# Substitutions in a minibinder against 4-oxalocrotonate from Planctomycetota

The target was the Planctomycetota protein listed as 4-oxalocrotonate.

Target sequence: MPLVRISMREGRPPAAVTAIGDAVHRALVEAAKAPADGKFQIVTEHGPDGLVHPPSYMGVPKSDAFVVVQITMNAGRTVEVKRALYAKIAELLEKDAGVRPGDVIISLVEVPQENWSWGGGEMTYVK

Starting minibinder sequence: SDDDEEITIETIKRRFREFKRAFREAARRRDVEAAKRLLRAFLRYLNRAAEELPDDPGALALIYEFWQDAHAMYRKFRESIRRQ

Structure prediction before any mutation:
Amino acid sequence: MPLVRISMREGRPPAAVTAIGDAVHRALVEAAKAPADGKFQIVTEHGPDGLVHPPSYMGVPKSDAFVVVQITMNAGRTVEVKRALYAKIAELLEKDAGVRPGDVIISLVEVPQENWSWGGGEMTYVK
Amino acid sequence: SDDDEEITIETIKRRFREFKRAFREAARRRDVEAAKRLLRAFLRYLNRAAEELPDDPGALALIYEFWQDAHAMYRKFRESIRRQ
Repeated sequence: MPLVRISMREGRPPAAVTAIGDAVHRALVEAAKAPADGKFQIVTEHGPDGLVHPPSYMGVPKSDAFVVVQITMNAGRTVEVKRALYAKIAELLEKDAGVRPGDVIISLVEVPQENWSWGGGEMTYVK
Repeated sequence: SDDDEEITIETIKRRFREFKRAFREAARRRDVEAAKRLLRAFLRYLNRAAEELPDDPGALALIYEFWQDAHAMYRKFRESIRRQ
């Protein structure tokens, strides 16, 4: 199951913050076969000094509306699935939350199944 | 009082102009704390506006634009201070 961290500047209306989280989850379900009932998100609205970006990076301008999406998930998806996931996240964030695709930063961290405990101190995926 | 003011596109625009004027005065004095207070007060007003006009696409677009502009003003101010 993916664990997601979403970082943005403070002060978006609560409905807009919800829309961002929902767009990311829907992209994971549709493009990466995440379970629909497995939404685990840490949403942080950073104070004015808590979120820093350059004016542009790798030729892509960044604005103060930028959103960082960090996803930890099990290894095993192909490059093609990851490419589709990144594209779907950007698409849904634009469509449903008005975030420019260039302002969407995605970092994917793949881990082996033994690196998860979903409760009880147990290694959930490994019996 | 401001709490009783009906929120419209025109009041949102007026409040942004007032914010910009006050913010620029604080920035001229290099008053980081005042600049932060002004930013946060304006962000609260924008959230109230979104709550009161939830089905007005024009208002919601303007709120988002002003949210972005206010954050950009603060970032640019802090960048100017960090080079001092």

All structures here were predicted, and every judgement of binding was computed from them rather than measured.

## Step 1: Glutamine in place of Arg78

Arg78, on the binder's third helix, formed a salt bridge with the target's Asp49. Glutamine in its place yielded a looser predicted binder than the starting design, which remained the reference, the best design so far. Gln78 still reached Asp49, but through a neutral hydrogen bond. The pairing of opposite charges was probably what had been lost.

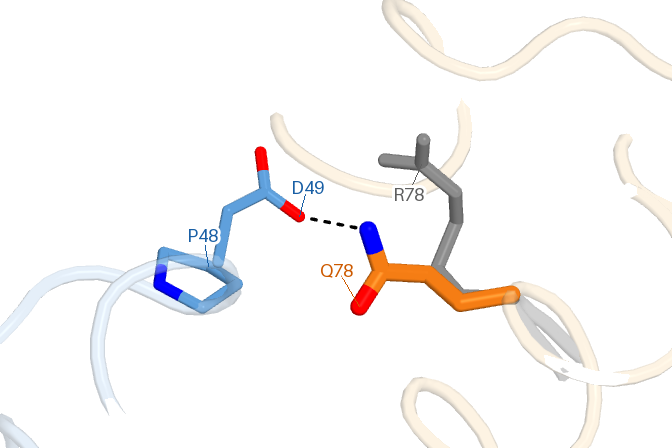
Glutamine in place of binder Arg78 near Pro48 and Asp49, with the old side chain gray, the new one orange and the target's residues blue. In every panel, a dashed line is a polar contact in that particular model; only those that persist from model to model count as bonds in the text.

## Step 2: Valine in place of Ala50

Ala50, on the binder's second helix, rested against the target's Pro13. Valine in its place lowered the predicted affinity and was discarded. The variant could not be placed on the target with confidence, so its contacts were unknown. A branched side chain may have been too bulky beside the proline ring.

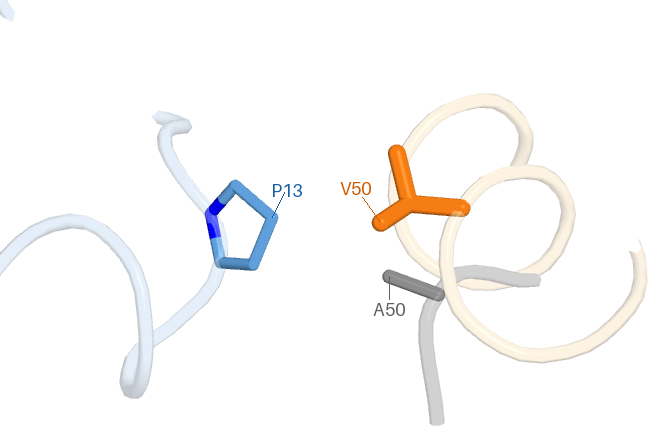
Valine in place of binder Ala50, with the target's Pro13.

## Step 3: Glutamate in place of Asn47, leucine in place of Tyr74

The binder's Asn47 only grazed the target from Gly11 to Pro14, while its Tyr74 lay against Pro48 and Asp49 and hydrogen-bonded to the latter. With glutamate and leucine in their respective places, the complex was expected to weaken, and neither was kept.

Glu47 touched Gly11 but brought its negative charge near the target's Glu45. Leu74 retained Pro48 and lost Asp49. Elsewhere on the binder, Arg78 gained a hydrogen bond to the Pro48 backbone, while Leu39, Leu43 and Ala50 each lost some packing. Charge repulsion and the missing tyrosine hydroxyl were both plausible causes.

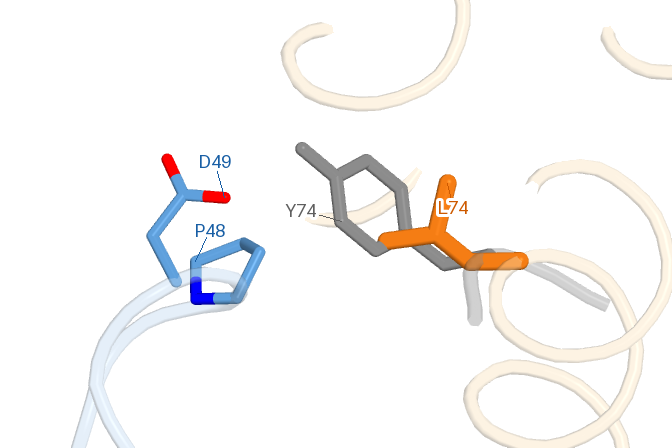
Leucine in place of binder Tyr74, with the target's Pro48 and Asp49.

## Step 4: Glutamate in place of Asn47, aspartate in place of Trp67

The binder's lightly engaged Asn47 became glutamate, and Trp67 became aspartate. The tryptophan had covered the target's Arg9, Gly11, Arg12 and Ala65 and hydrogen-bonded to the Glu10 backbone. When these substitutions were introduced, the modelled complex was far weaker, and the reference stood.

No reliable pose emerged. Aspartate could neither cover the same surface nor donate a hydrogen bond to a backbone carbonyl, although its effect could not be separated from that of Glu47.

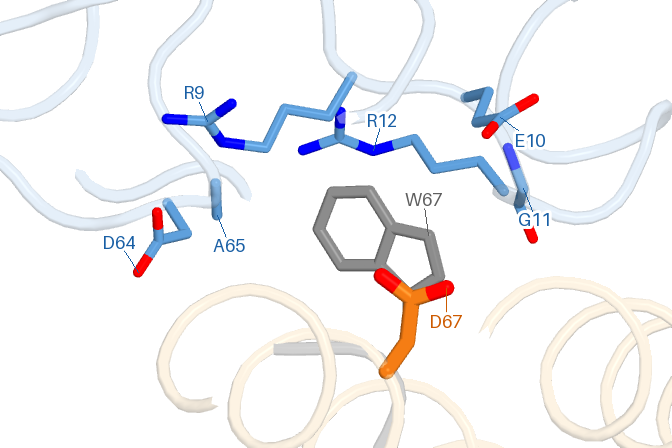
Aspartate in place of binder Trp67, laid onto the earlier design's pose, with the target's Arg9 to Arg12, Asp64 and Ala65.

## Step 5: Phenylalanine in place of Tyr64

Tyr64, on the binder's third helix, hydrogen-bonded to the target's Arg12. Where phenylalanine replaced it, predicted affinity was essentially preserved, and the reference kept its tyrosine.

Phe64 settled against the target's Ala65. The binder's Asn47 gained contact with Pro13 as Ala50 lost it, and Gln68 found a hydrogen bond to the target's Ser63. The hydroxyl appeared dispensable, or these small adjustments made up for it.

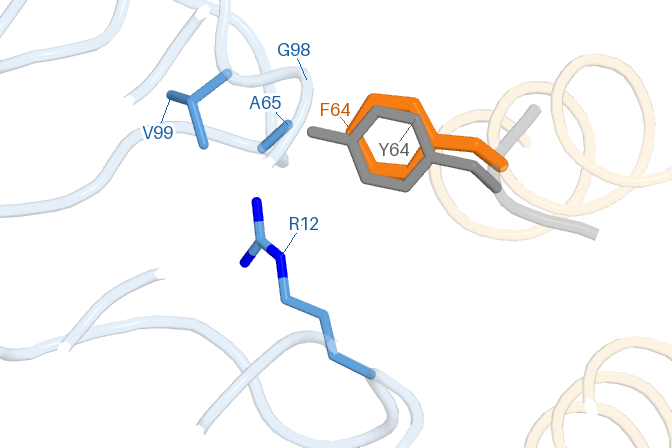
Phenylalanine in place of binder Tyr64, with the target's Arg12, Ala65, Gly98 and Val99.

## Step 6: Aspartate in place of Leu43

Leu43, on the binder's second helix, lay against the target's Glu10 and Gly11. Were the binder to take on aspartate here, the models indicated, the result would be a large loss of binding, so leucine stayed.

The variant's position on the target was uncertain. Glycine leaves its backbone open to close nonpolar packing, and aspartate would presumably have traded that packing for a partly buried negative charge beside Glu10.

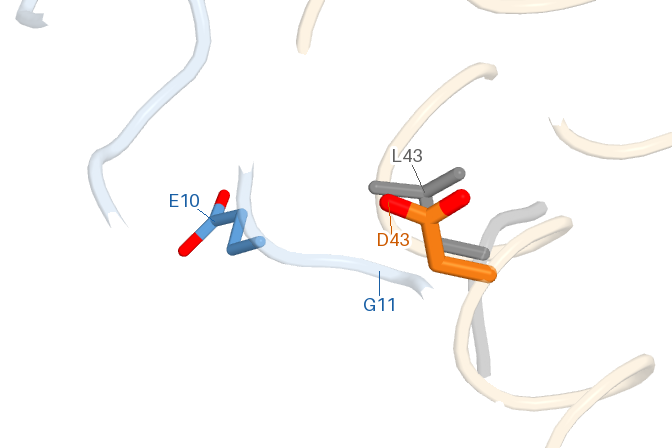
Aspartate in place of binder Leu43, with the target's Glu10 and Gly11.

## Step 7: Tyrosine in place of Ala50, phenylalanine in place of His71

The binder's Ala50 touched the target's Pro13, and its His71 lay against Arg9 and Asp64 while hydrogen-bonding to the Glu10 backbone. Tyrosine at 50 and phenylalanine at 71, applied together, yielded a looser predicted binder and were dropped.

There was no dependable pose to inspect. Tyrosine may have crowded Pro13, as suspected for valine, and phenylalanine had no ring nitrogen for the backbone bond. Either could have accounted for the result.

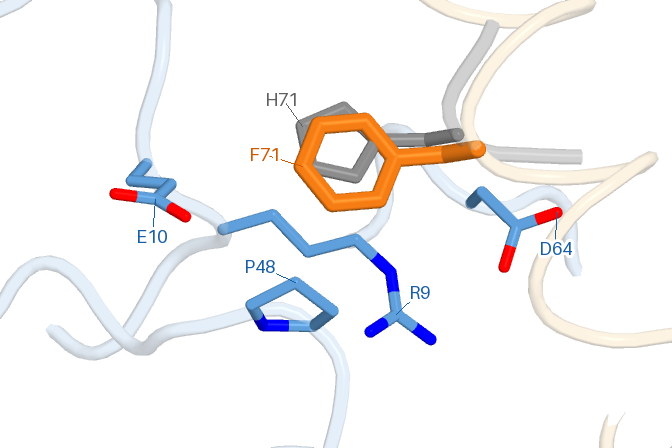
Phenylalanine in place of binder His71, with the target's Arg9, Glu10, Pro48 and Asp64.

## Step 8: Glutamine in place of Asn47, lysine in place of Ala72

The binder's Asn47 brushed the target from Gly11 to Pro14, and its Ala72 scarcely reached Asp64. Glutamine at 47 and lysine at 72 raised the predicted affinity, and this design became the reference.

Gln47, longer by a methylene group, packed against Gly11 and hydrogen-bonded to the Arg12 backbone. Lys72 remained at the fringe of Asp64, though its positive charge may have suited that acidic neighbour. The gain belonged to the pair, since neither had been introduced alone.

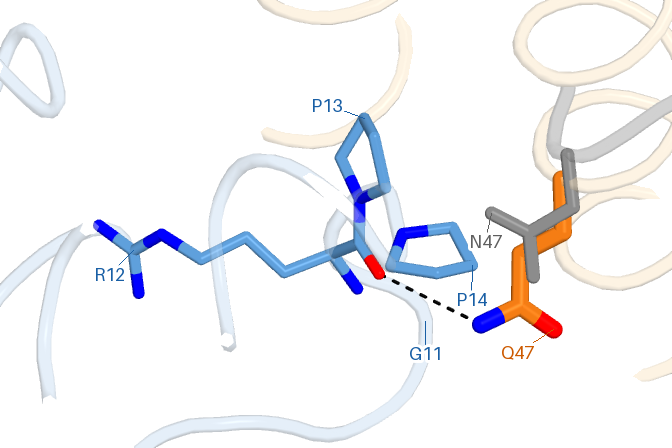
Glutamine in place of binder Asn47, with the target's Gly11, Arg12, Pro13 and Pro14.

## Step 9: Histidine in place of Trp67

The binder's Trp67 spread over the target's Arg9, Gly11, Arg12 and Ala65 and hydrogen-bonded to the Glu10 backbone. Histidine in its place was expected to strengthen the complex, and it entered the reference.

His67 kept the backbone bond and the packing on Gly11 and Arg12, but gave up Arg9 and Ala65. The binder's Tyr64 exchanged its hydrogen bond to Arg12 for contact with Pro13 and Gly98, Gln68 bonded to Ser63, and His71 left the target's Asp64. The smaller ring probably preserved the useful hydrogen bond while letting the helix settle more comfortably.

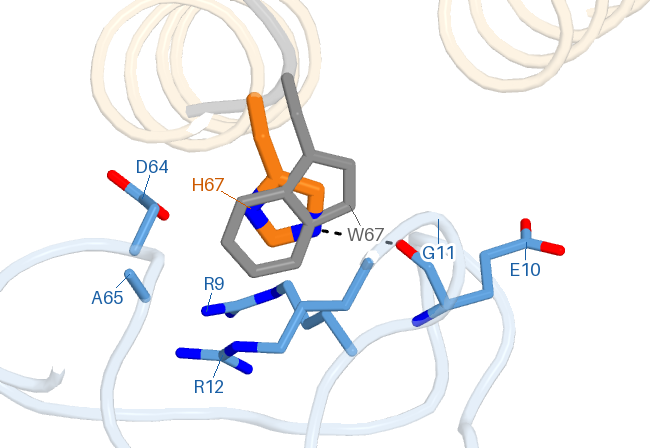
Histidine in place of binder Trp67, with the target's Arg9 to Arg12, Asp64 and Ala65.

## Step 10: Isoleucine in place of Ala50, tyrosine in place of Arg75

The binder's Ala50 met the target's Pro13. Its Arg75 lay against His53 and formed a salt bridge with Asp64, despite the like charge of the target's Arg9 nearby. When isoleucine and tyrosine took these respective places, the computed complex was much weaker, and both were rejected.

The models gave no trustworthy pose. Every enlargement of Ala50 had now accompanied a predicted loss, consistent with limited room, but here the removal of a salt bridge may also have contributed.

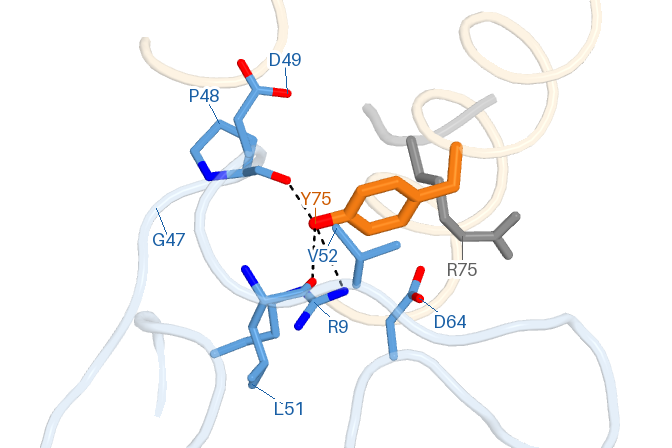
Tyrosine in place of binder Arg75, with target residues including Arg9, Pro48, Asp49 and Asp64.

## Step 11: Arginine in place of Gln47, leucine in place of His67

The binder's Gln47 and His67 both touched the target's Gly11, and they hydrogen-bonded to the backbone of Arg12 and Glu10, respectively. His67 also lay against Arg12. Where arginine at 47 and leucine at 67 were introduced, predicted affinity fell steeply, leaving the reference unchanged.

Arg47 kept the Arg12 bond, touched Pro14 and formed a salt bridge with the target's Glu45. Leu67 still covered Gly11 and Arg12 but could not bond to Glu10, and packing shifted around binder positions 64, 68 and 71. The lost backbone bond was a plausible cause, though it was not isolated. A new salt bridge was no guarantee of a better design.

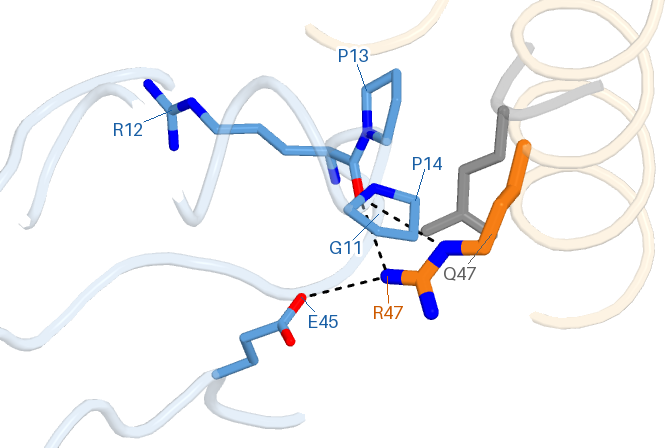
Arginine in place of binder Gln47, with the target's Gly11 to Pro14 and Glu45.

## Step 12: Leucine in place of Tyr64

By now the binder's Tyr64 rested on the target's Pro13, Ala16 and Gly98. Were leucine to replace it, the models indicated, binding would improve, and this variant became the reference.

Leu64 only skimmed the target's Arg12, Pro13 and Ala97, so the contacts did not explain the gain. Leucine favors helices and may have fitted more easily than an aromatic ring, which would agree with the similar showing of tyrosine and phenylalanine earlier.

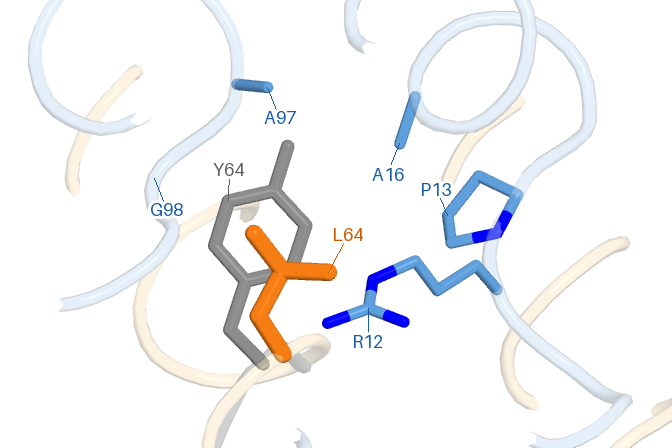
Leucine in place of binder Tyr64, with the target's Arg12, Pro13, Ala16, Ala97 and Gly98.

## Step 13: Asparagine in place of Gln68

The binder's Gln68 hydrogen-bonded to the target's Ser63 and lay against that residue and Ala65. Asparagine in its place yielded a binder predicted to be about equivalent to the reference, and it was not adopted.

Asn68 kept the Ser63 bond and the Ala65 contact, and added hydrogen bonds to the backbone of the target's Asp64 and Ala65. Either amide seemed to suit this loop, perhaps because the extra bonds only replaced bonds to water.

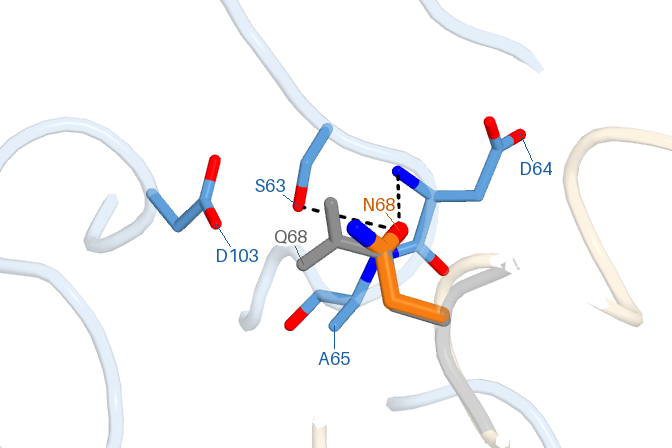
Asparagine in place of binder Gln68, with the target's Ser63, Asp64, Ala65 and Asp103.

## Step 14: Serine in place of Arg75

The binder's Arg75 lay against the target's His53 and Asp64, forming a salt bridge with the aspartate close to Arg9. Serine in its place lowered the predicted affinity, so arginine was retained.

Ser75 offered only a hydrogen bond to Asp64. The arginine's charge pairing and reach to His53 apparently outweighed any repulsion from Arg9.

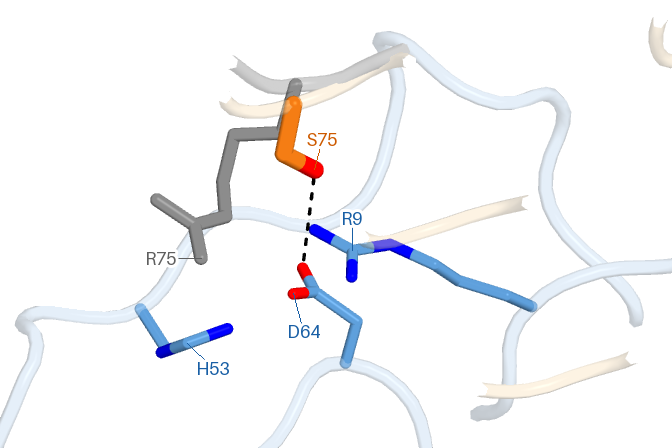
Serine in place of binder Arg75, with the target's Arg9, His53 and Asp64.

## Step 15: Isoleucine in place of Lys36

Lys36, on the binder's second helix, touched the target's Pro48 and formed a salt bridge with Asp49. Isoleucine in its place was expected to leave the complex about unchanged, and the reference kept lysine.

Ile36 made no lasting contact with the target. The lysine's bridge therefore seemed to contribute little, unlike that of Arg78 to the same aspartate, possibly because the binder's Arg78 and Tyr74 already satisfied Asp49.

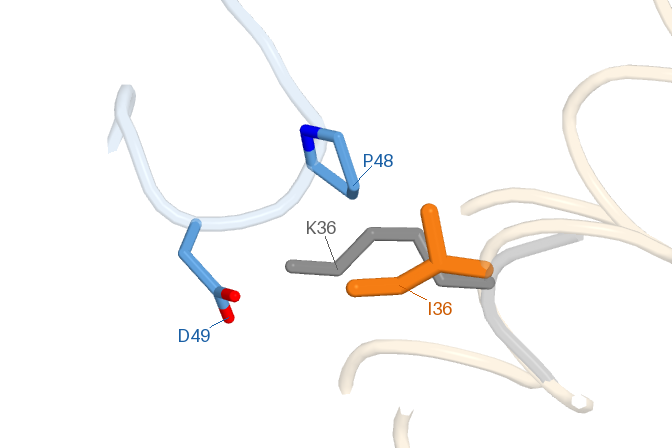
Isoleucine in place of binder Lys36, with the target's Pro48 and Asp49.

## Step 16: Asparagine in place of Gln47

The binder's Gln47 packed against the target's Gly11 and hydrogen-bonded to the Arg12 backbone. When the original asparagine was restored, the modelled complex was little different, and glutamine stayed in the reference.

Asn47 again only brushed Gly11 to Pro14. The glutamine's hydrogen bond was evidently not essential in this background, which cautioned against crediting it with the gain in step 8.

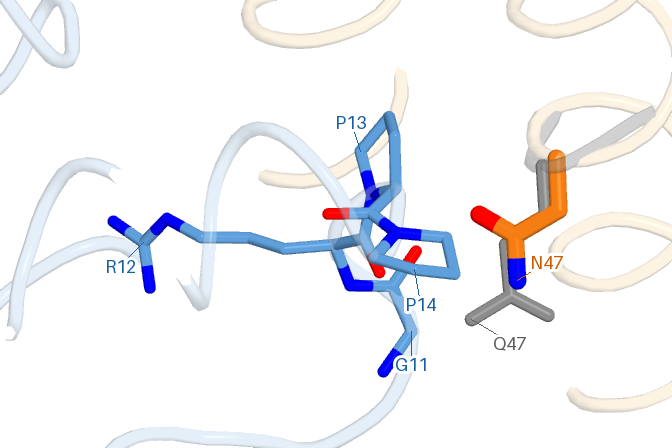
Asparagine in place of binder Gln47, with the target's Gly11, Arg12, Pro13 and Pro14.

## Step 17: Alanine in place of Leu64, phenylalanine in place of His71

The binder's Leu64 lay at the edge of the target's Arg12, Pro13 and Ala97. Its His71 packed against Arg9 and Pro48 and hydrogen-bonded to the Glu10 backbone. Where alanine at 64 and phenylalanine at 71 were introduced, computed affinity dropped sharply, and neither was carried forward.

Ala64 had no persistent target contact, and the binder's Ile63 lost its hold on Pro13. Phe71 touched the target's Arg9, Glu10, Pro48 and Asp64 but made no hydrogen bond. Both designs containing Phe71 had fared poorly, suggesting a need for the histidine's bond, although each carried another substitution.

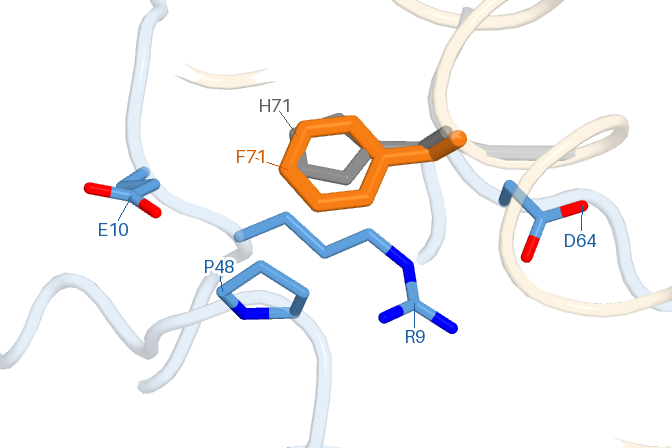
Phenylalanine in place of binder His71, with the target's Arg9, Glu10, Pro48 and Asp64.

## Step 18: Threonine in place of Arg40, phenylalanine in place of Arg75

The binder's Arg40 lay against the target's Glu10 in a salt bridge, while its Arg75 paired with Asp64 and touched His53. Were the binder to take on threonine at 40 and phenylalanine at 75, the predicted result would be a severe loss of binding, so both arginines remained.

The complex could not be modelled with confidence. Removing positive partners from both helices probably left the target's acidic residues poorly matched. Serine had already shown Arg75 to matter, but the share of Arg40 remained unknown.

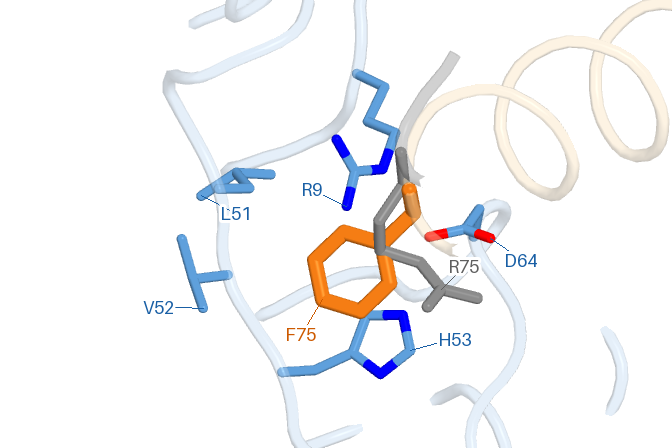
Phenylalanine in place of binder Arg75, with the target's Arg9, Leu51, Val52, His53 and Asp64.

## Step 19: Glutamine in place of Lys72

In the reference, the binder's Lys72 rested against the target's Asp64. Glutamine in its place yielded a binder of about equal predicted affinity and was not adopted. Gln72 made the same contact, suggesting that a positive charge was unnecessary here.

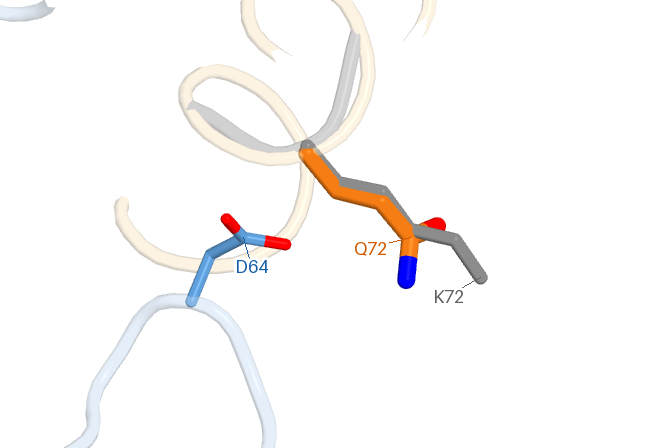
Glutamine in place of binder Lys72, with the target's Asp64.

## The final design

The best design was the reference established in step 12. It carried glutamine in place of Asn47, leucine in place of Tyr64, histidine in place of Trp67 and lysine in place of Ala72. Its interface was modelled with confidence, and it was predicted to bind far better than the starting design.

Final sequence: SDDDEEITIETIKRRFREFKRAFREAARRRDVEAAKRLLRAFLRYLQRAAEELPDDPGALALILEFHQDAHKMYRKFRESIRRQ

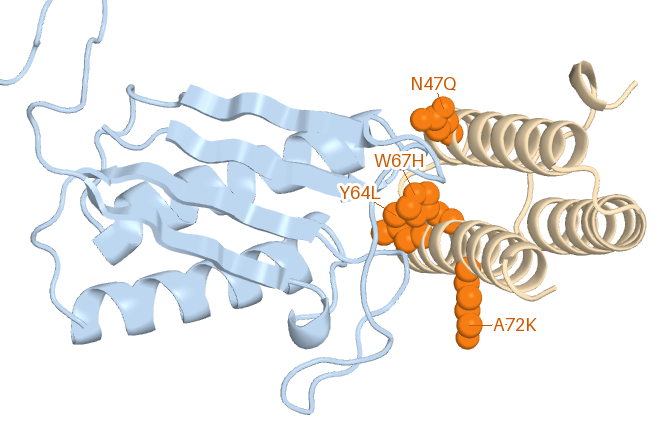
The whole final complex, with the target pale blue, the binder pale orange and the side chains that differ from the start as orange spheres.

## What the target wanted from a binder

The predictions favored a close fit to the target's stretch from Arg9 to Pro13. On the binder, this meant nonpolar Leu43 against Glu10 and Gly11, small Ala50 against Pro13, and histidines at 67 and 71 hydrogen-bonded to the Glu10 backbone. Histidine did better than tryptophan at 67, and leucine better than tyrosine at 64, so broader contact was not in itself an advantage.

Around this core, the predictions favored binder arginines facing the target's acidic residues: Arg75 at Asp64, Arg78 at Asp49 and, less certainly, Arg40 at Glu10. The binder's Leu39 and Tyr74 covered Pro48, with the tyrosine also bonding to Asp49, though neither was tested alone. Binder positions 47 and 68 accepted either amide, 72 accepted lysine or glutamine, and 36 could do without its salt bridge.

Single substitutions argued against aspartate at 43, added bulk at 50 and the neutral replacements tried at 75 and 78. Paired substitutions, whose effects could not be apportioned, also cautioned against charged residues at 47, leucine at 74, alanine at 64, and side chains at 67 or 71 that could not donate a hydrogen bond to the target's backbone.